# A nanobody against the strands of an S4 domain

How does a binder grip a surface made of exposed strands and loops? Oily side chains there lie beside amides, hydroxyls and charges, and covering the oily ones can mean taking water away from their polar neighbours. That is the problem posed by our target, an RNA-binding S4 domain-containing protein from Acetobacteraceae.

Here is the target: MDAQRLDLWFFYARLAKSRNLCSNFIEKGTVRLNGQRILKAHSKVRVGDILTFPLPSAPMTIKVWQVLKLGNRRGPAPEAMQLYLDIKE

And here is the starting nanobody: EVQLLESGGGEVQPGGSLRLSCAASGFTISKYVMSWYRQAPGKQREWVSTIIIDGDTGYAESVKGRFTISRDNAKNTLYLQMSSLRAEDTAVYYCATLDLSGVSAHSTRVEFYWGQGTLVTVKP

The predicted pose of the binder on its target:
């Protein structure tokens, strides 16, 4: 399966410390997937998808990430950073 | 007006090479995130490669090591050098630019602009 739940992917990418926090963040409605606003934490992401969202710890900082690969565990920070391309603006 | 025009597609034998070009007008490609996507008949469009403003690149696993994205800022042109082509690479290839002008503290709106596509056929 070439898709993964966004709450799980964010957890593996270390967006937040727990999967529940990642789910709650998505449900705030501030995340766009390929330009479309999403509210469901179980929304599926695929390699190449573009995610746009305010950084949870610094909401004035807007992140644009491209999904480079799906995760299989929550590893250390250097491993998590390999899951995405950080498109800085 | 933003325009993206792909070229360089054609028929090629397995193991062959092609270079796709995407001529951009109405904007300066070095100031934007540029990508290649492809769509095979009956399948969803899939991401191939991205080059960001700083020049860093990303590749889908299925093409890594075989395809190279690059740009020529003087010609305002994006390229995709394809080698070791396989039947599964047969698709219409699209150039895309990512418009981030709508990203702010009040909006995370992101839009794509697409070219018309160029067909690559890898013979069986």
């Amino acid at each position: 399966m070439d898709a993964q739940r966004l709450d799980l992917w964010f957890f593996y990418a270390r967006l937040a410390k727990s999967r529940n926090l990642c789910s709650n963040f998505i449900e705030k409605g501030t995340v766009r997937l390929n330009g479309q606003r999403i509210l469901k934490a179980h929304s599926k992401v695929r390699v190449g998808d573009i995610l746009t969202f305010p950084l949870p710890s610094a909401p004035m900082t807007i992140k644009v990430w491209q999904v480079l690969k799906l995760g299989n565990r929550r590893g250390p920070a250097p491993e998590a950073m390999q899951l995405y391309l950080d498109i800085k603006e | 007006e933003v325009q993206l025009l792909e070229s360089g597609g054609g028929e090629v034998q397995p193991g062959g090479s092609l270079r796709l070009s995407c001529a951009a007008s109405g904007f300066t490609i070095s100031k934007y995130v540029m990508s290649w996507y492809r769509q095979a008949p009956g399948k969803q469009r899939e991401w191939v490669s991205t080059i960001i403003i700083d020049g860093d690149t990303g590749y889908a696993e299925s093409v890594k090591g075989r395809f190279t994205i690059s740009r020529d800022n003087a010609k305002n042109t994006l390229y995709l050098q394809m080698s070791s082509l396989r039947a599964e690479d047969t698709a219409v290839y699209y150039c895309a630019t990512l418009d981030l002008s709508g990203v702010s503290a009040h909006s995370t709106r992101v839009e794509f602009y697409w070219g018309q596509g160029t067909l690559v056929t890898v013979k069986p």

Every structure and binding outcome we discuss is computed, with nothing measured at the bench. Numbering runs sequentially along each chain, without an antibody scheme.

At the start, the binder's framework residue Trp47 lies across target Val47, Gly48, Gln66 and Leu68. CDR1 and CDR2 meet target Gln66, Leu85 and Ile87, while CDR3 reaches target Asn34, Ile50, Thr52, Ile62 and Val64. Each round makes replacements in the best binder so far, the incumbent, and is judged against it.

## The base of CDR2 and the length of CDR3

Round 1 pairs T50W with L98V, and predicted affinity is far lower. Binder Thr50 hydrogen bonds to target Gln66 and rests against Leu85, while binder Leu98 meets target Ile50. The variant cannot be placed reliably on the target, so we have no new contacts to read. Tryptophan may be too large for the threonine's space, but this pair alone cannot tell us.

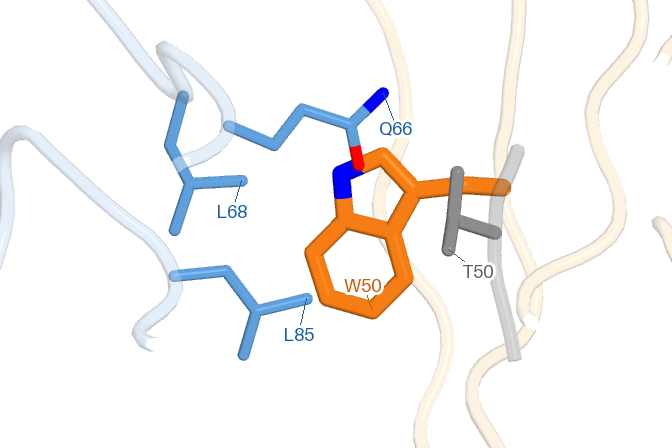
T50W, with the old side chain in gray, the new one in orange, and target Gln66, Leu68 and Leu85 in blue. In every panel, a dashed line is a polar contact in that particular model; only those that persist from model to model count as bonds in the text.

Round 2 tries R109D with V110G, and it ranks far lower. Binder Arg109 has no lasting partner, and Val110 only grazes target Gly35 and Thr52, yet no trustworthy complex emerges once they are replaced. Such sparse contacts do not explain the drop. Perhaps glycine, with its flexible backbone, unsettles the loop.

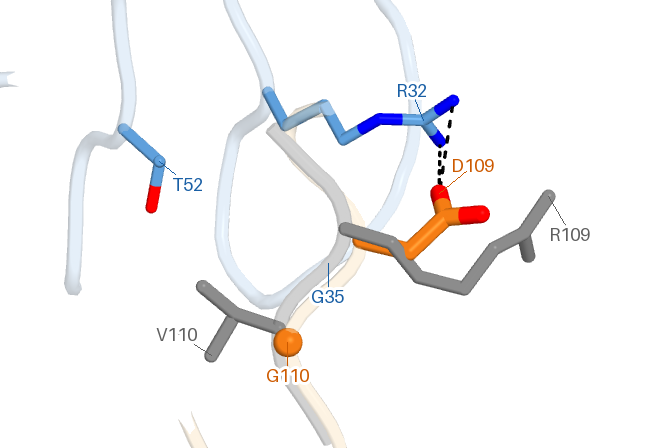
R109D and V110G with target Arg32, Gly35 and Thr52.

The single replacement in round 3, L100H, is expected to hurt. Binder Leu100 sits against target Val64, one hydrocarbon on another. The more polar histidine leaves that valine and merely skims target Ile87, Lys88 and Glu89, probably a poor exchange.

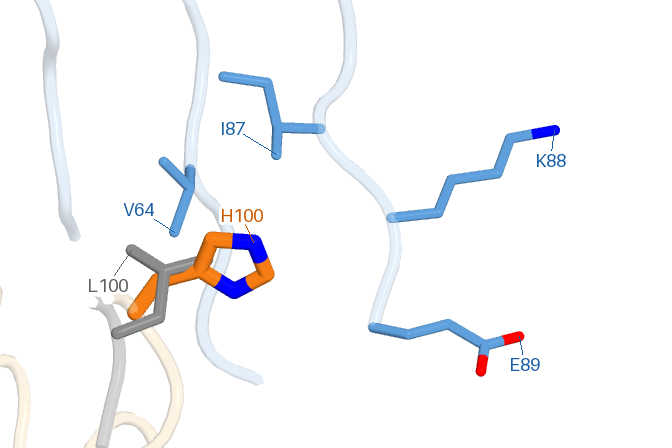
L100H with target Val64, Ile87, Lys88 and Glu89.

In round 4, L100R and V110W leave predicted affinity about the same. Binder Arg100 keeps the contact with target Val64, reaches Glu89 and hydrogen bonds to the Ile87 backbone. Binder Trp110, far broader than valine, covers target Asn34, Gly35, Ile50 and Thr52, hydrogen bonding to the last. Binder Trp47 also gains a hydrogen bond to target Gln66. The cost of stripping water from polar groups may cancel these gains.

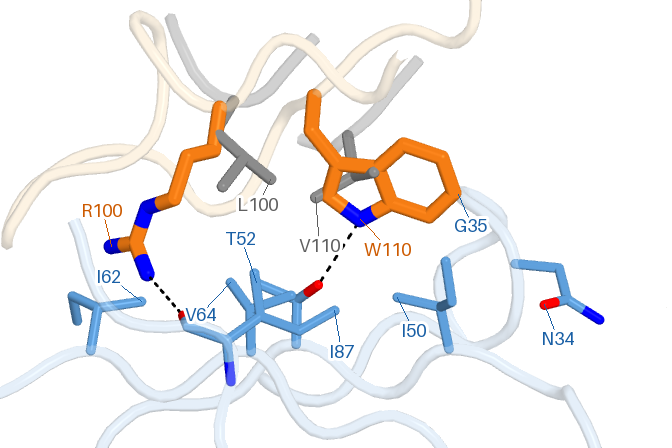
L100R and V110W with target residues including Asn34, Ile50, Thr52, Val64 and Ile87.

Round 5 takes L98V alone, and it ranks about level with the incumbent. The shorter valine no longer reaches target Ile50, so that contact looks dispensable. Think back to round 1: suspicion now falls on T50W.

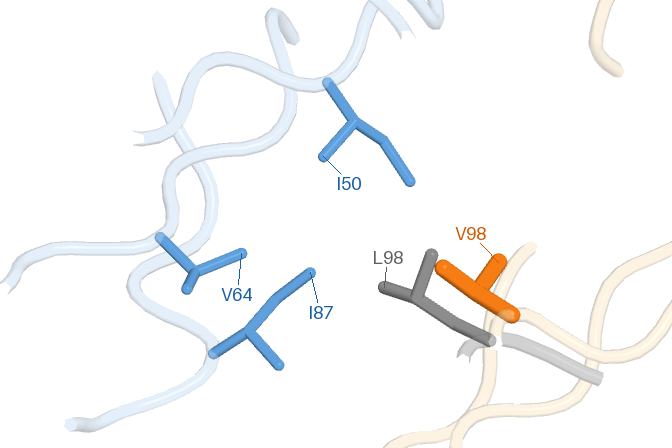
L98V with target Ile50, Val64 and Ile87.

Round 6 combines S104T and F112W, with little expected effect. Serine and threonine at binder position 104 both brush target Ile62. At position 112, phenylalanine leans on target Asn34 and tryptophan on target Ile50, apparently an even trade.

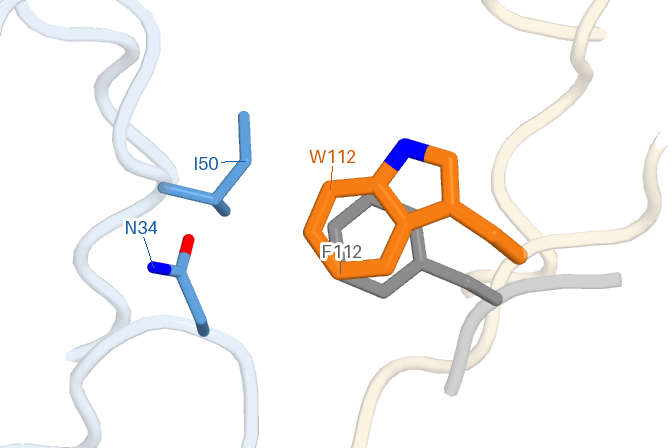
F112W with target Asn34 and Ile50.

With S104G and F112Q in round 7, the ranking again hardly moves. Binder Gly104 stays at the fringe of target Ile62, Gln112 gives up the ring's contact with target Asn34, and binder Leu98 slips off target Ile50. An aromatic residue at 112 seems optional. The starting design remains our incumbent.

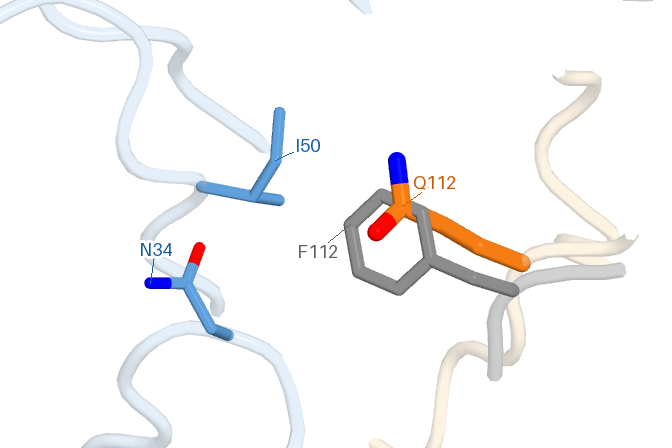
F112Q with target Asn34 and Ile50.

## The target's C-terminal tail and the patch around its Ile50

Round 8 makes the replacement D54S, and predicted affinity is higher. Binder Asp54, in CDR2, has no stable contact, whereas serine lightly touches target Glu89. Binder Val103 also gains contacts with target Thr52 and Lys88. Removing a negative charge plausibly makes the target's acidic end easier to approach. We carry Ser54 forward.

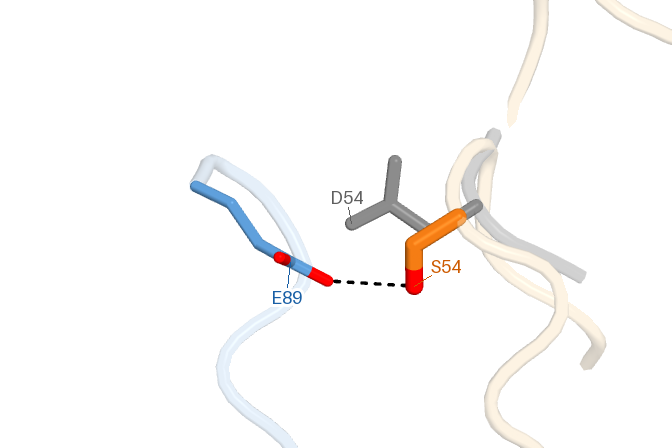
D54S with target Glu89.

Round 9 adds D56R and V110F, and the pair ranks higher. Binder Asp56 puts a negative charge near target Glu89; arginine removes it, though here it only grazes target Leu85. Binder Phe110 replaces valine's glancing contacts with a ring laid over target Asn34, Gly35 and Ile50. Binder Trp47 gains a hydrogen bond to target Gln66, while binder Val103 lets go of target Thr52 and Val64. Less repulsion and fuller packing could each contribute, and both replacements enter the incumbent.

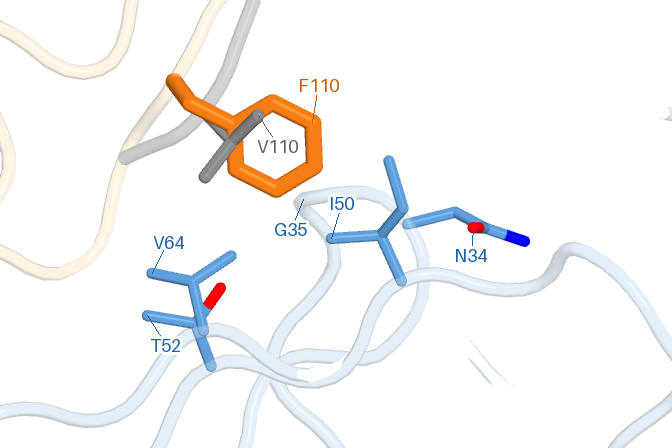
V110F with target Asn34, Gly35, Ile50, Thr52 and Val64.

R56Y and L98F, in round 10, are together expected to hurt. Binder Tyr56 loses the positive charge and finds no regular partner. Binder Phe98 keeps target Ile50 and adds Ile87, but binder Phe110 comes away from target Asn34. Either the missing charge or crowding between the rings could be responsible.

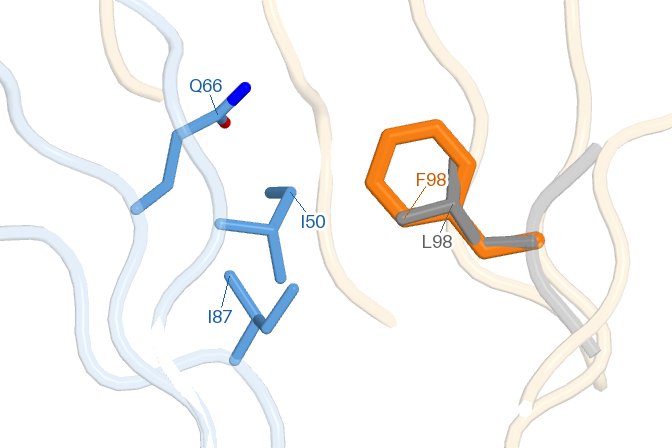
L98F with target Ile50, Gln66 and Ile87.

Round 11 is I53K, and predicted affinity is essentially unchanged. Neither isoleucine nor lysine engages the target consistently, which suggests that positive charge in CDR2 is not useful wherever it happens to fall.

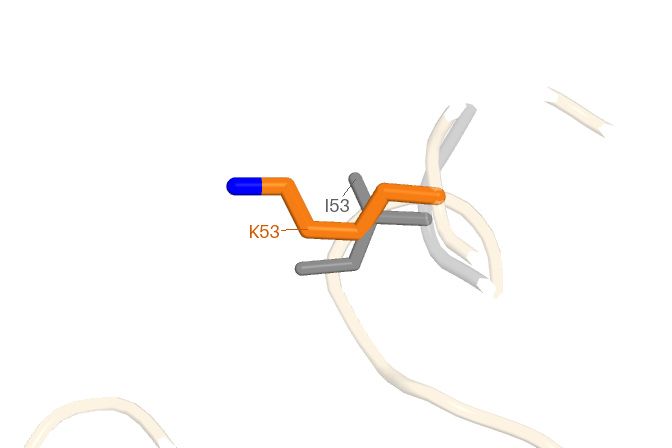
I53K, with no target residue near enough to be drawn.

## Around target Ile62, Arg32 and Leu68

In round 12, S104M ranks lower. Serine's faint contact with target Ile62 becomes an equally faint one between methionine and target Lys88. Binder Val103 gains target Val64, binder His106 hydrogen bonds to the backbone of target Met60, and the backbone of binder Thr108 bonds to target Thr52. But binder Leu100 loses target Ile87 and Lys88, and that lost hold on the tail may outweigh the gains.

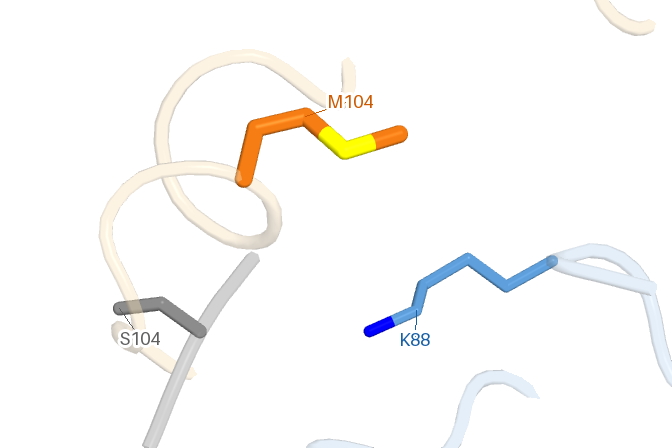
S104M with target Lys88, the old binder overlaid on the new pose.

Round 13 brings G58A and T108L, which together are expected to make little difference. Binder Ala58 settles against target Leu68, which glycine scarcely reaches. Binder Thr108 hydrogen bonds to target Arg32 and contacts Thr52; leucine gives up the bond but lies against target Thr30, Arg32, Thr52 and Ile62. Wider packing may just repay the lost bond. The incumbent stays.

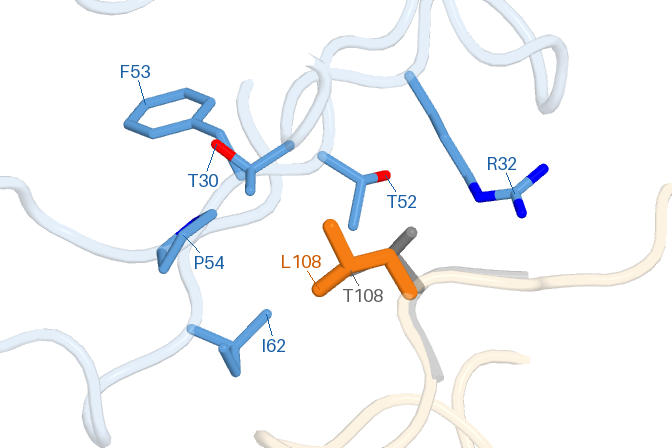
T108L with target residues including Thr30, Arg32, Thr52 and Ile62.

Round 14 pairs T108L with R109D, and this is expected to help. Binder Leu108 again trades threonine's hydrogen bond for packing, on target Arg32, Thr52 and Ile62. Where binder Arg109 has no partner, Asp109 forms a salt bridge with target Arg32. Binder Phe110 loses target Asn34. Comparison with round 13 suggests that leucine pays off when a neighbour satisfies the target arginine's charge, though neither replacement is tested alone. It also makes V110G the likelier culprit in round 2. Both replacements are kept.

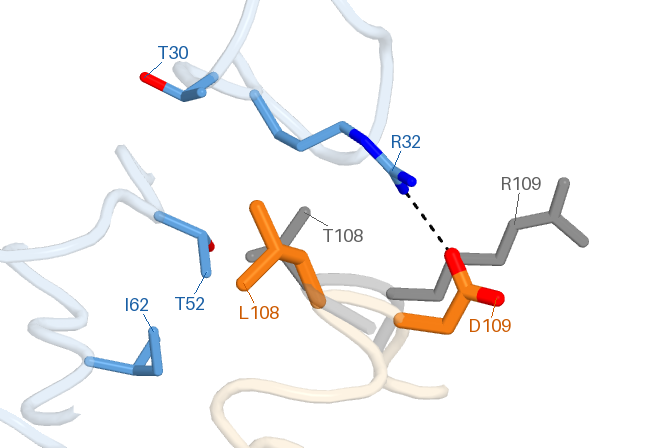
T108L and R109D with target Thr30, Arg32, Thr52 and Ile62.

For G58R, in round 15, predicted affinity is far lower. Arginine presses on target Leu68 and Leu85, which glycine only skims. Binder Gln44 gains a hydrogen bond to target Arg46, and binder Phe110 regains target Asn34. However, binder Trp47 loses its bond to target Gln66, and binder Leu100 and Val103 both leave target Lys88. Since alanine is tolerated in round 13, arginine's bulk may be shifting the whole binder.

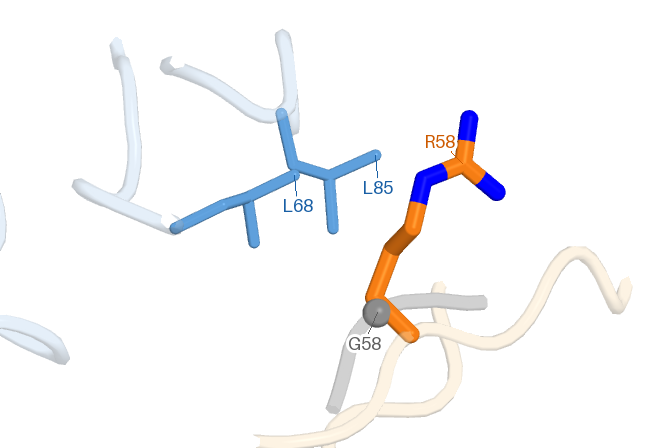
G58R with target Leu68 and Leu85.

Round 16 tests S104D with L108N, and the variant ranks lower. Binder Asp104, like serine, hardly meets target Ile62. Binder Asn108 hydrogen bonds to target Thr30, Arg32 and Thr52, partly through backbone atoms, but abandons leucine's contact with Ile62. Binder Phe110 gains target Asn34 and Thr52, while binder Phe112 loses target Ile50. The new hydrogen bonds may merely replace bonds to water, though the charge at 104 could also carry a cost.

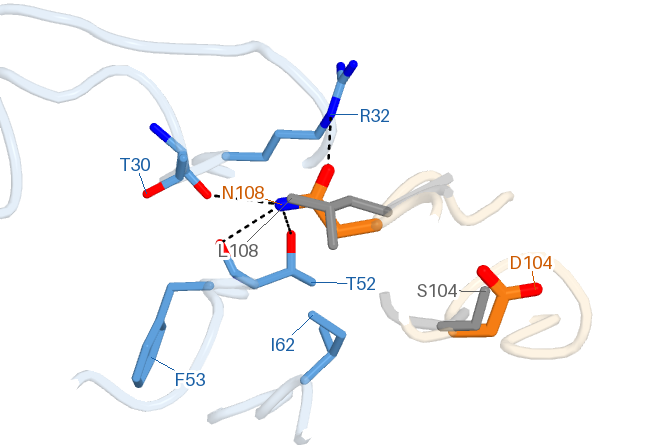
L108N and S104D with target residues including Thr30, Arg32, Thr52 and Ile62.

## Around target Val64, Gln66 and Ile87

L100Y, in round 17, is expected to hurt. Binder Leu100 now touches target Val64, Ile87 and Lys88. Tyrosine keeps the latter two and hydrogen bonds to the Ile87 backbone, while binder Leu98 gains target Ile87 and binder Phe110 gains target Asn34. Notice, though, that tyrosine loses target Val64, as histidine does, whereas arginine keeps it in the neutral round 4. Reaching that valine appears to matter.

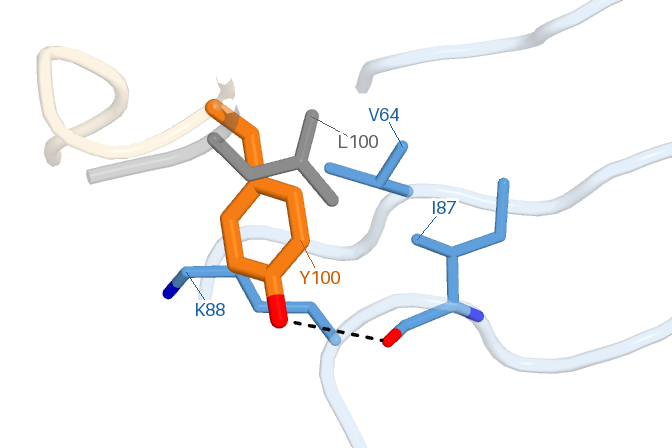
L100Y with target Val64, Ile87 and Lys88.

Round 18 combines T50F and L108P, and it ranks far below the incumbent. Binder Phe50 lies on target Gln66 and Ile87, without threonine's hydrogen bond or its contact with Leu85. Binder Pro108 retains only target Arg32, and binder Ile52 and Ser54 both lose target Glu89. The result echoes the large ring tried at 50 in round 1, although proline may also distort CDR3.

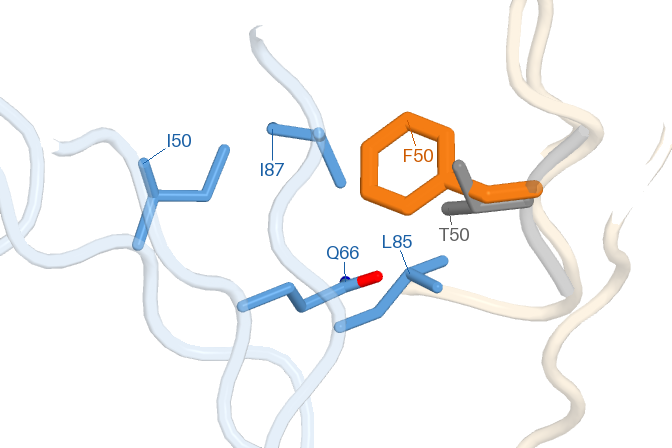
T50F with target Ile50, Gln66, Leu85 and Ile87.

In round 19, V33W and R56N give a much lower predicted affinity. Binder Val33, in CDR1, contacts target Ile87; tryptophan also reaches target Ile50 and hydrogen bonds to Gln66, while binder Trp47 loses its own bond to that glutamine. Binder Arg56 forms a salt bridge with target Glu89 in this incumbent, but asparagine only brushes target Leu85. Binder Ile52 and Ser54 lose the glutamate too. Crowding and release of the tail are both plausible causes.

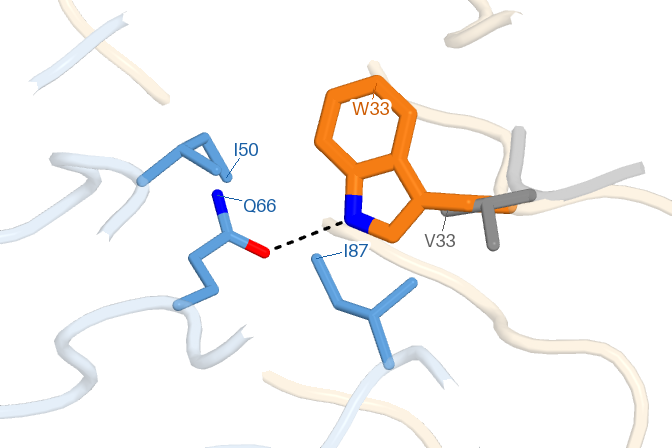
V33W with target Ile50, Gln66 and Ile87.

## The interface as a whole

The best design is the incumbent from round 14, carrying D54S, D56R, T108L, R109D and V110F. It ranks far higher than the start, and its interface is predicted with confidence.

Here is its sequence: EVQLLESGGGEVQPGGSLRLSCAASGFTISKYVMSWYRQAPGKQREWVSTIIISGRTGYAESVKGRFTISRDNAKNTLYLQMSSLRAEDTAVYYCATLDLSGVSAHSLDFEFYWGQGTLVTVKP

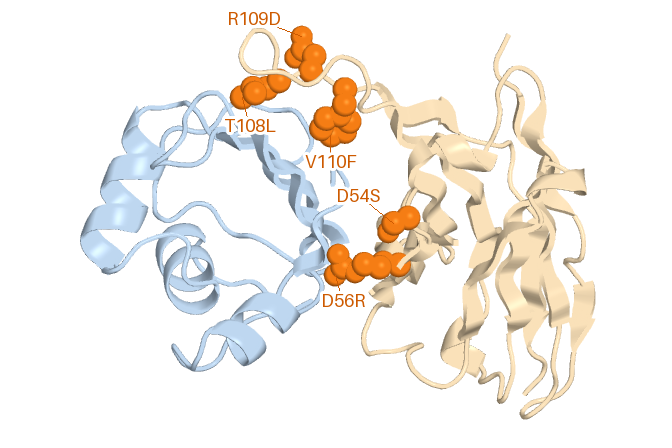
The final complex, with the target in pale blue, the binder in pale orange and side chains that differ from the start as orange spheres.

So what does this target want? At the centre, the predictions favor compact side chains: binder Val33 against target Ile87, and binder Thr50 joining Trp47 in hydrogen bonding to target Gln66. Around them they favor hydrophobic cover, with binder Ile52 on target Leu85 and Ile87, binder Leu100 on target Val64, binder Val103 and Leu108 on target Ile62, and binder Phe110 over target Gly35 and Ile50.

At the edges, the predictions favor complementary polar groups: binder Ser54 and Arg56 facing target Glu89, and binder Asp109 facing target Arg32. Binder positions 53 and 112 appear tolerant, and 98 accepts a smaller side chain.

They argue against acids near target Glu89, histidine or tyrosine at binder position 100, arginine at 58 and methionine at 104. With less certainty, because these come in pairs, they also disfavor large rings at binder positions 33 and 50, asparagine or proline at 108, and glycine at 110. In these models, added contacts often fail to help when they displace ones the binder already makes.